Interviewer: The target is a response regulator from an uncultured Jannaschia species, possibly just one domain of it: MVSLRPLEGKRVLLAEDETLVALFLARFLGKQGAEVLTIASLEQGRKLDVDTFDHAVLDVCLDDGEVYPLARRLEQAGVPIVFHTGYGDTLRELRTFADAVILTKPAHGAAILAAIQSQAVDVLDVAEAGSS

The starting minibinder has 78 residues: MSEEEREEVRAIIKELLPEVVKKLRRESKLSNEELREKALKIFIRGLRWYFGPGFGEEDEREVREIFKEVFDEYKAAQ

Co-folded model of the target and the binder:
């Protein structure tokens, strides 16, 4: 499998209220083939149909509160979550998300991509790895 | 930076500059010089993050040159 666009055909929800991070991360993921929807607040997330996303990258702190209500909706919908957390964020609640990957800010874009890929399994990637 | 990387930097700045300017002006009233300086810092920080650990002082200098060109074009089109 050619991995020039490893997120081709994937929809990624990006919840991030820091303009700098949001702009560059969305651009990076878009270069990887992703369709990225960016929100900066829980209010913006209320109207989303979370079932339509393949992955989510979430900051813990948004403009109008901590991301956990949105993260629970995503978890219930089976959407894999990458938390991109700041220094000093509590790990207690983050650990209750059993399948989430937790990255400390500032995570390089390649690390975020690797986290997303660790949560995705497809037939071609499994076959190329030779495991199974 | 390679020529391919320079073209990518130019594309990124062209694509994102209108949104960066919009967000900066929403935060405060800025002179053109203040806008230029703040926008430049945003792009340097973001591109360092985008390219990762290989992004050094020479790359930053090249980004500053590319940013100047794109920003001047952007302002001329306003």
């Amino acid at each position: 499998m050619v991995s020039l666009r490893p997120l081709e055909g994937k929809r990624v929800l990006l919840a991030e209220d820091e303009t700098l991070v949001a702009l560059f991360l969305a651009r990076f993921l878009g270069k990887q083939g992703a369709e990225v929807l960016t929100i900066a607040s829980l209010e913006q997330g209320r109207k989303l149909d979370v079932d339509t996303f393949d992955h989510a990258v979430l900051d813990v702190c948004l403009d109008d509160g901590e991301v956990y209500p949105l993260a629970r909706r995503l978890e219930q919908a089976g959407v894999p979550i990458v938390f991109h957390t700041g220094y000093g964020d509590t790990l207690r609640e983050l650990r209750t998300f059993a399948d989430a990957v937790i990255l400390t800010k500032p995570a390089h874009g390649a690390a975020i991509l690797a986290a997303i890929q660790s949560q995705a399994v497809d037939v071609l990637d499994v076959a190329e790895a030779g495991s199974s | 930076m390679s020529e391919e990387e320079r073209e990518e930097v130019r594309a990124i700045i062209k694509e994102l500059l209108p949104e960066v300017v919009k967000k900066l002006r929403r935060e405060s009233k800025l002179s053109n010089e203040e806008l230029r300086e703040k926008a430049l810092k945003i792009f340097i920080r973001g591109l360092r993050w985008y390219f990762g650990p290989g992004f050094g002082e020479e790359d930053e200098r090249e980004v500053r040159e590319i940013f100047k060109e794109v920003f001047d074009e952007y302002k001329a089109a306003q």

Where do they meet?

Designer: Two binder helices cover a greasy, largely helical patch around the target's Leu20, Val21, Leu23, Phe24 and Phe28, bordered by its positively charged Arg27 and Lys31. Every structure and outcome here is computed, with no experimental confirmation.

Interviewer: Each round alters the best binder so far, the template. What about p.Gly46Leu, where the second helix grazes the target's Leu20 and Phe24?

Designer: The calculation is indifferent, so glycine stays. Leucine packs against target Phe24, while binder Lys23 loses target Thr19, perhaps offsetting that.

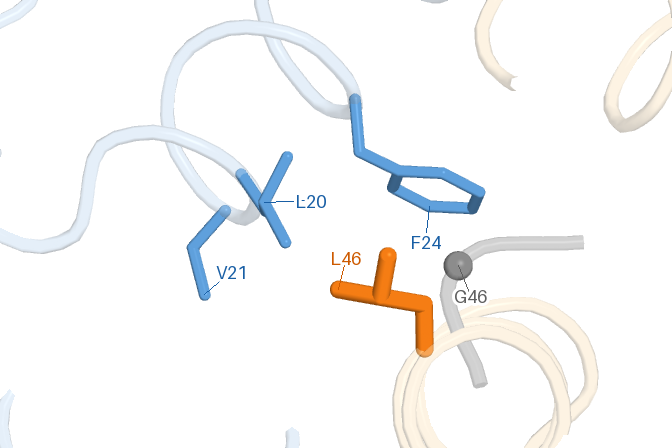
The p.Gly46Leu swap near Leu20, Val21 and Phe24, with the old side chain gray, the new one orange and target residues blue. These views use one predicted model apiece and draw its polar contacts as dashes; the text goes by what most predictions agree on, which may be fewer bonds.

Interviewer: And p.Gly46Glu at that same lightly touching spot?

Designer: Again no real change. Glutamate also rests on target Phe24, so the position seems to tolerate either chemistry without benefiting.

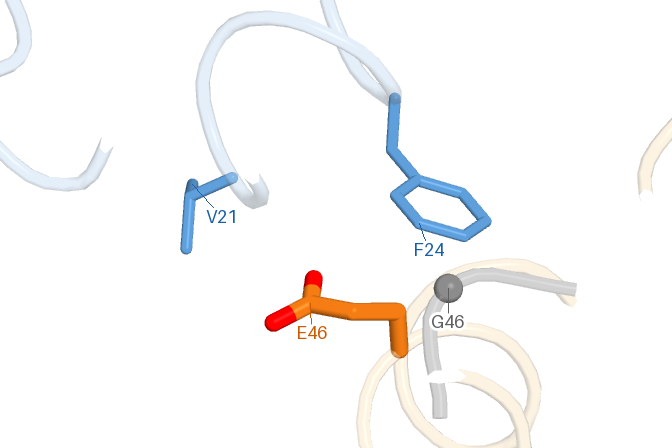
The p.Gly46Glu swap beside target Val21 and Phe24.

Interviewer: Binder Leu47 leans on target Phe24. How does p.Leu47Met fare?

Designer: It comes out level, and leucine remains. Methionine keeps the contact, plausibly because it is similarly sized and hydrophobic.

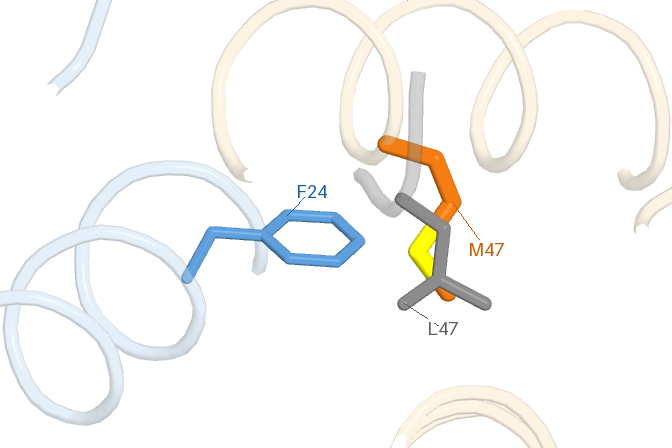
The p.Leu47Met swap beside target Phe24.

Interviewer: Next comes p.Glu8Asp + p.Trp49Leu. Glu8 packs and forms a salt bridge with target Lys31. Trp49 touches the target's Val21, Phe24, Leu25, His84, Pro106 and Ala107, with hydrogen bonds to Ala107 and His108.

Designer: The pair is strongly favored by the calculation and becomes the template. Asp8 bridges to target Arg27 and Lys31. Leu49 packs on target Val21 and forms a backbone-to-backbone hydrogen bond with target Gly109. A smaller residue may let the backbone settle better, but this round cannot separate the swaps.

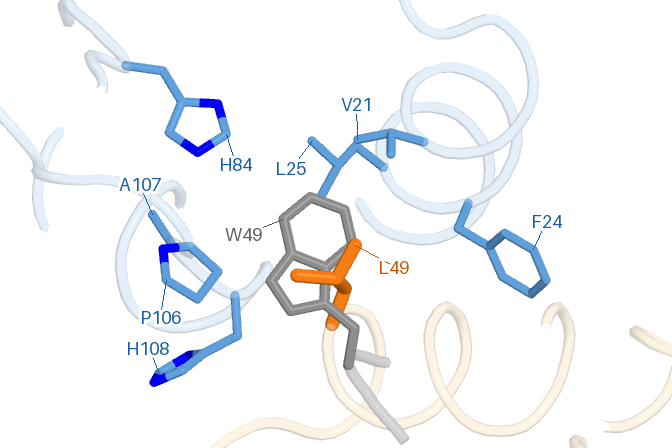
The p.Trp49Leu swap among target Val21, Phe24, Leu25, His84 and Pro106 through His108.

Interviewer: Binder Tyr50 now lies against target Arg27 and Phe28. What does p.Tyr50Arg do?

Designer: It is expected to hurt badly. The binder no longer has a reliable predicted placement. Losing the ring and bringing positive charge near target Arg27 could both contribute.

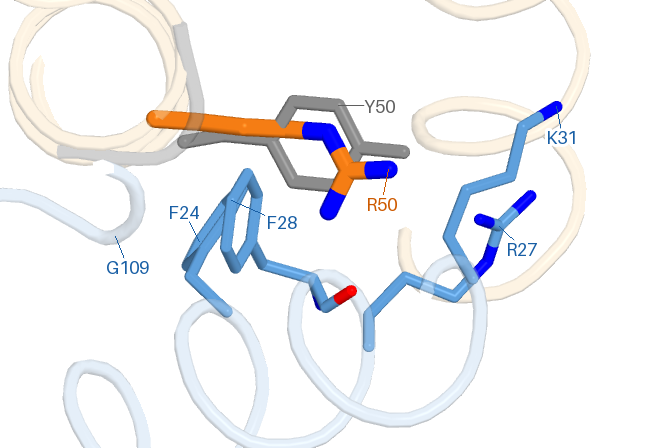
The p.Tyr50Arg variant superimposed on the template's pose, near target Phe24, Arg27, Phe28 and Lys31.

Interviewer: What about p.Gly46Trp, where glycine now just brushes target Phe24?

Designer: That is disfavored. Tryptophan packs on target Leu20 and Phe24, and binder Tyr50 also reaches Phe24. The added contacts don't explain the decline, though such a large ring may crowd the interface.

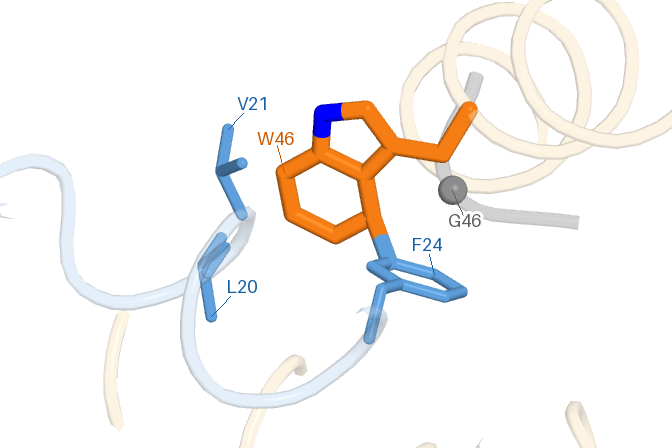
The p.Gly46Trp swap beside target Leu20, Val21 and Phe24.

Interviewer: On the first helix, Glu15 forms a salt bridge with target Arg27. And p.Glu15Tyr?

Designer: The calculation disfavors it. Tyrosine finds no lasting target contact, so the charge pair is apparently given up for nothing.

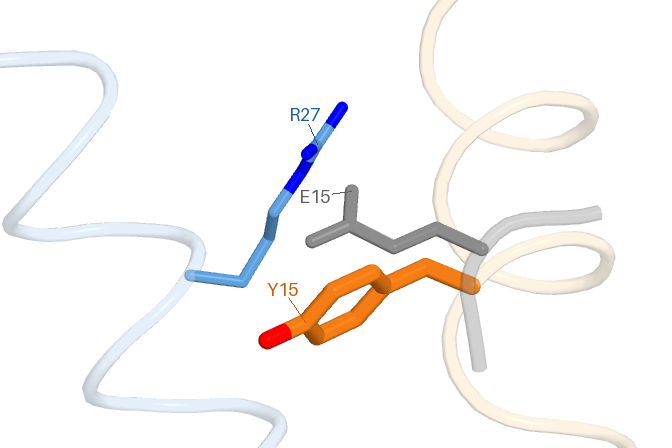
The p.Glu15Tyr swap near target Arg27.

Interviewer: How about p.Tyr50Lys, replacing the ring that rests on target Arg27 and Phe28?

Designer: It is heavily disfavored. As with arginine, no dependable pose emerges. A flexible, positive chain seems a poor substitute for an aromatic ring here.

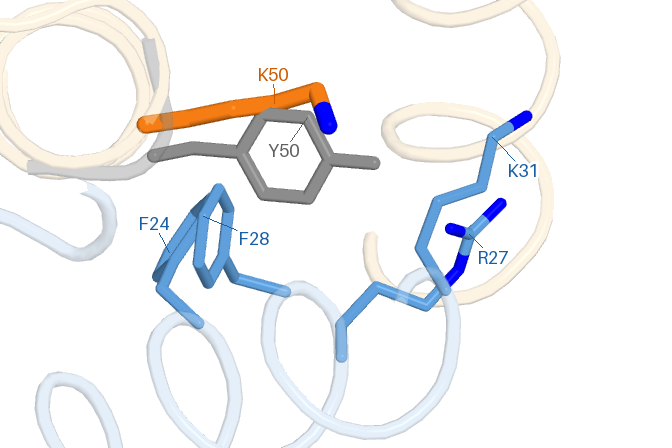
The p.Tyr50Lys variant superimposed on the template's pose, near target Phe24, Arg27, Phe28 and Lys31.

Interviewer: Binder Leu49 touches target Val21 and bonds to Gly109's backbone. What happens with p.Leu49Ile?

Designer: This swap is expected to hurt. Isoleucine keeps both interactions and adds target Leu25, but binder Ile12 loses target Arg27. Branching close to the backbone may suit the helix less well or shift the fit.

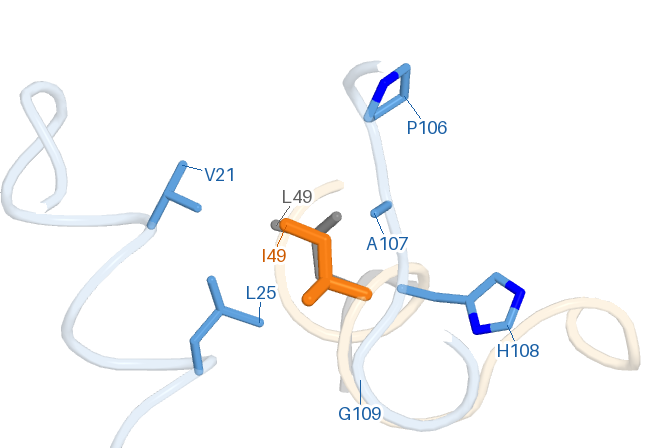
The p.Leu49Ile swap among target Val21, Leu25 and Pro106 through Gly109.

Interviewer: Then p.Lys23His, where the binder's lysine now packs against target Leu20?

Designer: Histidine is favored and joins the template. It touches the same leucine, so the contacts offer no clear explanation. A compact, mostly neutral ring may suit that greasy neighbor better.

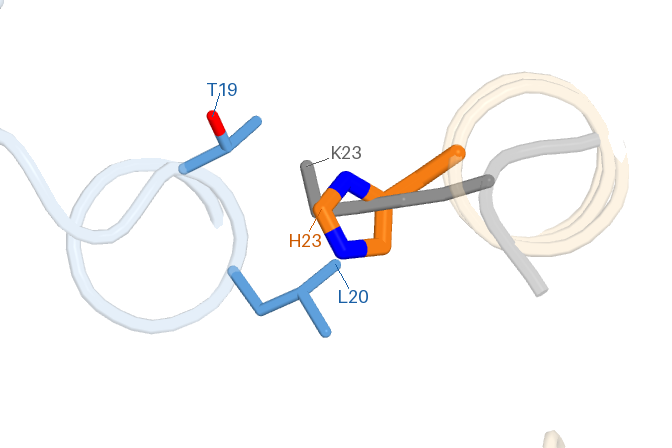
The p.Lys23His swap beside target Thr19 and Leu20.

Interviewer: Binder Leu47 only skims target Phe24 at this point. What of p.Leu47Ser?

Designer: It is disfavored by the calculation. Serine skims Phe24 too, but binder Tyr50 loses its hydrogen bond to target Arg27. Since methionine was tolerated, hydrophobic bulk here probably supports the neighboring residues.

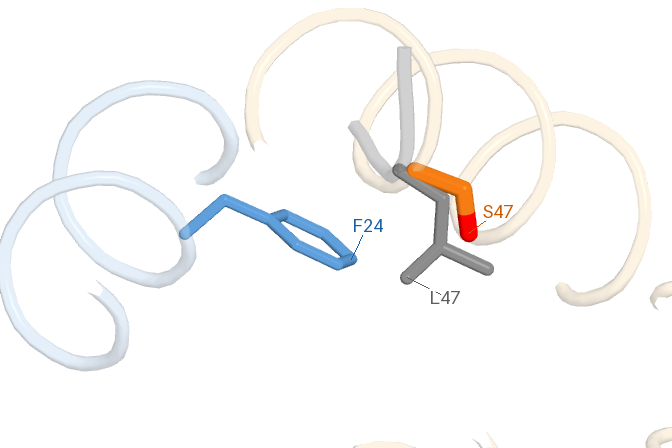
The p.Leu47Ser swap near target Phe24.

Interviewer: Binder Asp8 pairs with target Arg27 and Lys31. How does restoring the starting residue, p.Asp8Glu, turn out?

Designer: It is expected to help, and the template takes it. Glutamate only grazes those two residues in this prediction, so contacts don't account for the gain. The result suggests that p.Trp49Leu drove the earlier paired improvement.

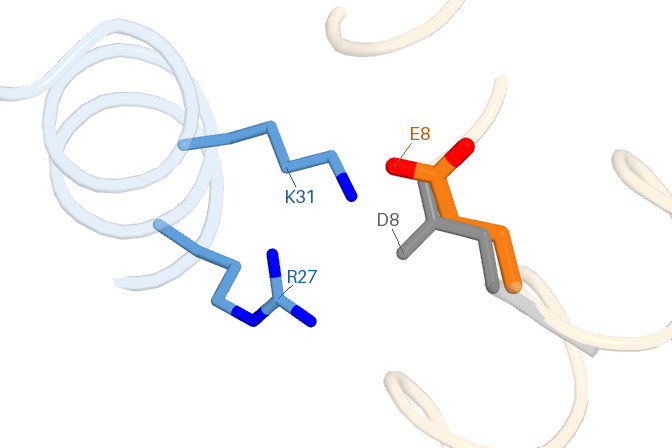
The p.Asp8Glu swap near target Arg27 and Lys31.

Interviewer: On the second helix, Ile42 packs against target Leu20. What about p.Ile42Ala?

Designer: The calculation favors it, so it carries forward. Alanine makes only glancing contact with target Leu20 and Phe24, but binder Val20 now reaches target Leu20, and binder His23 reaches target Thr19. Trimming the second helix may let the first move closer.

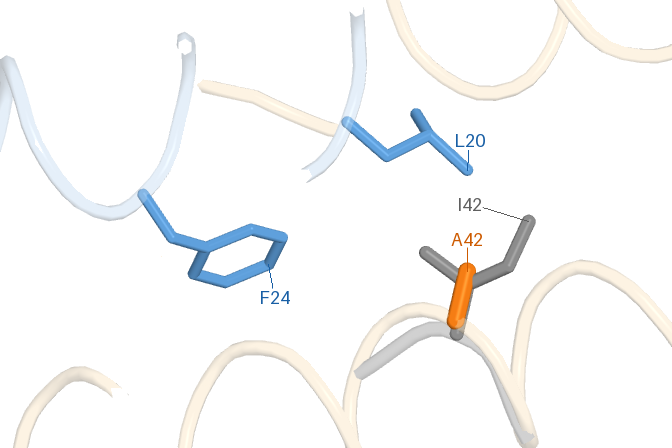
The p.Ile42Ala swap beside target Leu20 and Phe24.

Interviewer: Binder Leu16 sits on target Leu23 and Phe24. And p.Leu16Tyr?

Designer: Tyrosine is expected to hurt. It keeps both contacts and adds packing and a hydrogen bond with target Arg27, while binder Leu49 gains target His108. However, binder Glu19 loses target Leu23, and binder His23 loses target Thr19 and Leu20. The larger ring may lever that stretch of helix away.

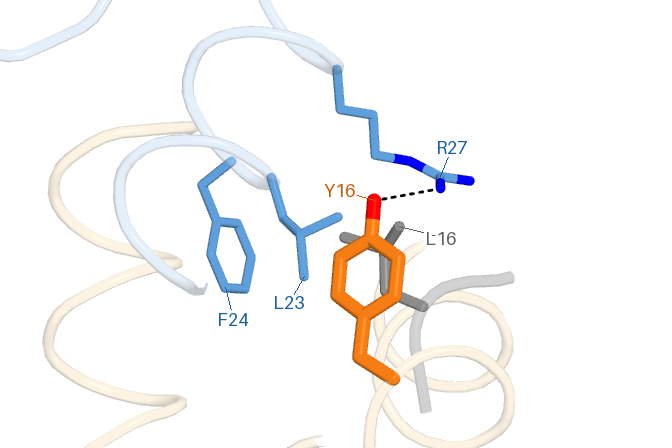
The p.Leu16Tyr swap among target Leu23, Phe24 and Arg27.

Interviewer: What does p.Ser31Thr do, in a binder loop with no persistent target contact?

Designer: It makes little difference, and serine stays. Threonine also remains clear of the target. Binder Arg45 loses a salt bridge with target Glu18, apparently at little cost.

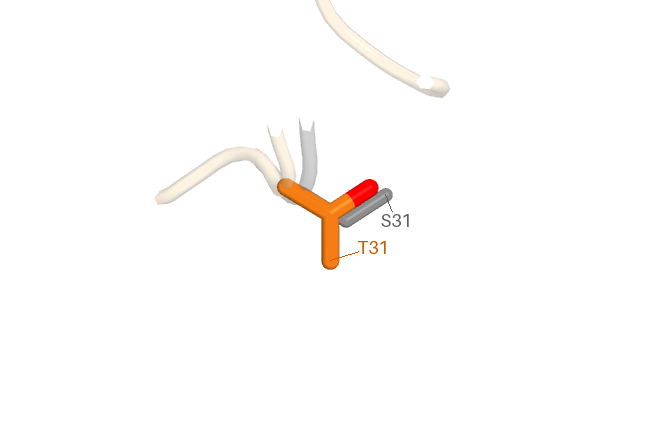
The p.Ser31Thr swap, with no target residue near enough to draw.

Interviewer: Binder His23 covers target Thr19 and Leu20. How about p.His23Ser?

Designer: That one is disfavored. Serine hardly reaches either residue, and is probably too short to supply the ring's packing.

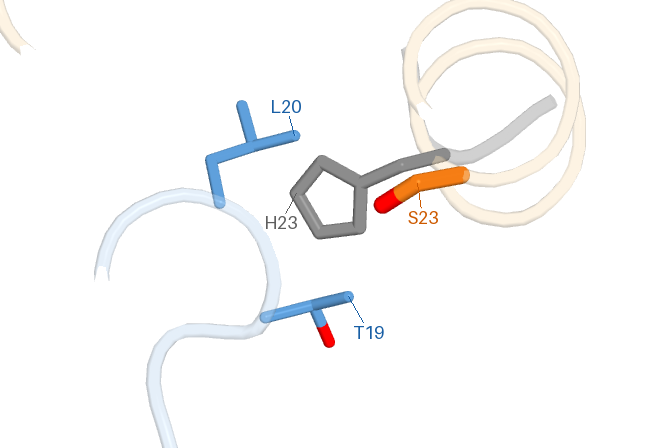
The p.His23Ser swap near target Thr19 and Leu20.

Interviewer: In the current template, Glu8 forms a salt bridge with target Lys31. What happens with p.Glu8Gln?

Designer: The calculation strongly disfavors it. Glutamine holds no stable target contact. It is nearly glutamate's shape but neutral, which points to negative charge as the important feature.

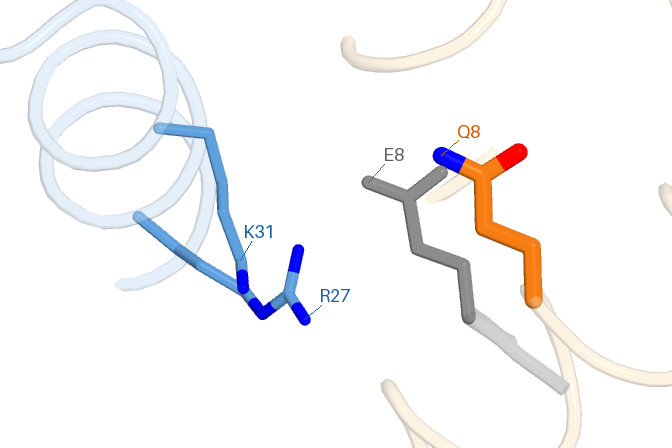
The p.Glu8Gln swap near target Arg27 and Lys31.

Interviewer: Which design comes out best overall?

Designer: The one carrying p.Lys23His + p.Ile42Ala + p.Trp49Leu, with Glu8 restored. It is strongly favored over the start and has a confidently predicted interface: MSEEEREEVRAIIKELLPEVVKHLRRESKLSNEELREKALKAFIRGLRLYFGPGFGEEDEREVREIFKEVFDEYKAAQ

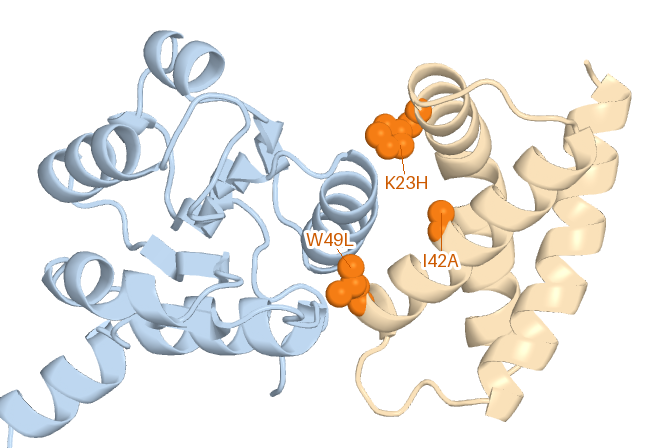
The final complex, with the target pale blue, the binder pale orange and side chains that differ from the start as orange spheres.

Interviewer: So what does this target want from a binder?

Designer: The predictions favor a hydrophobic center with acidic partners at its edge. Binder Ile12, Leu16, Phe43 and Leu47 surround target Phe24, though Ile12 and Phe43 were never varied. Binder Glu8 and Glu15 pair with target Lys31 and Arg27, respectively, and Tyr50 lays its ring against target Arg27 and Phe28.

They also favor carefully sized side chains: leucine at binder position 49, beside target Val21 and Gly109; histidine at 23, over target Thr19 and Leu20; and a small alanine at 42.

In the binder, the calculation argues against removing the charge at 8 or 15, putting positive residues at 50, shrinking 23 or 47 to serine, using isoleucine at 49, and adding large aromatics at 16 or 46, even when they make new contacts.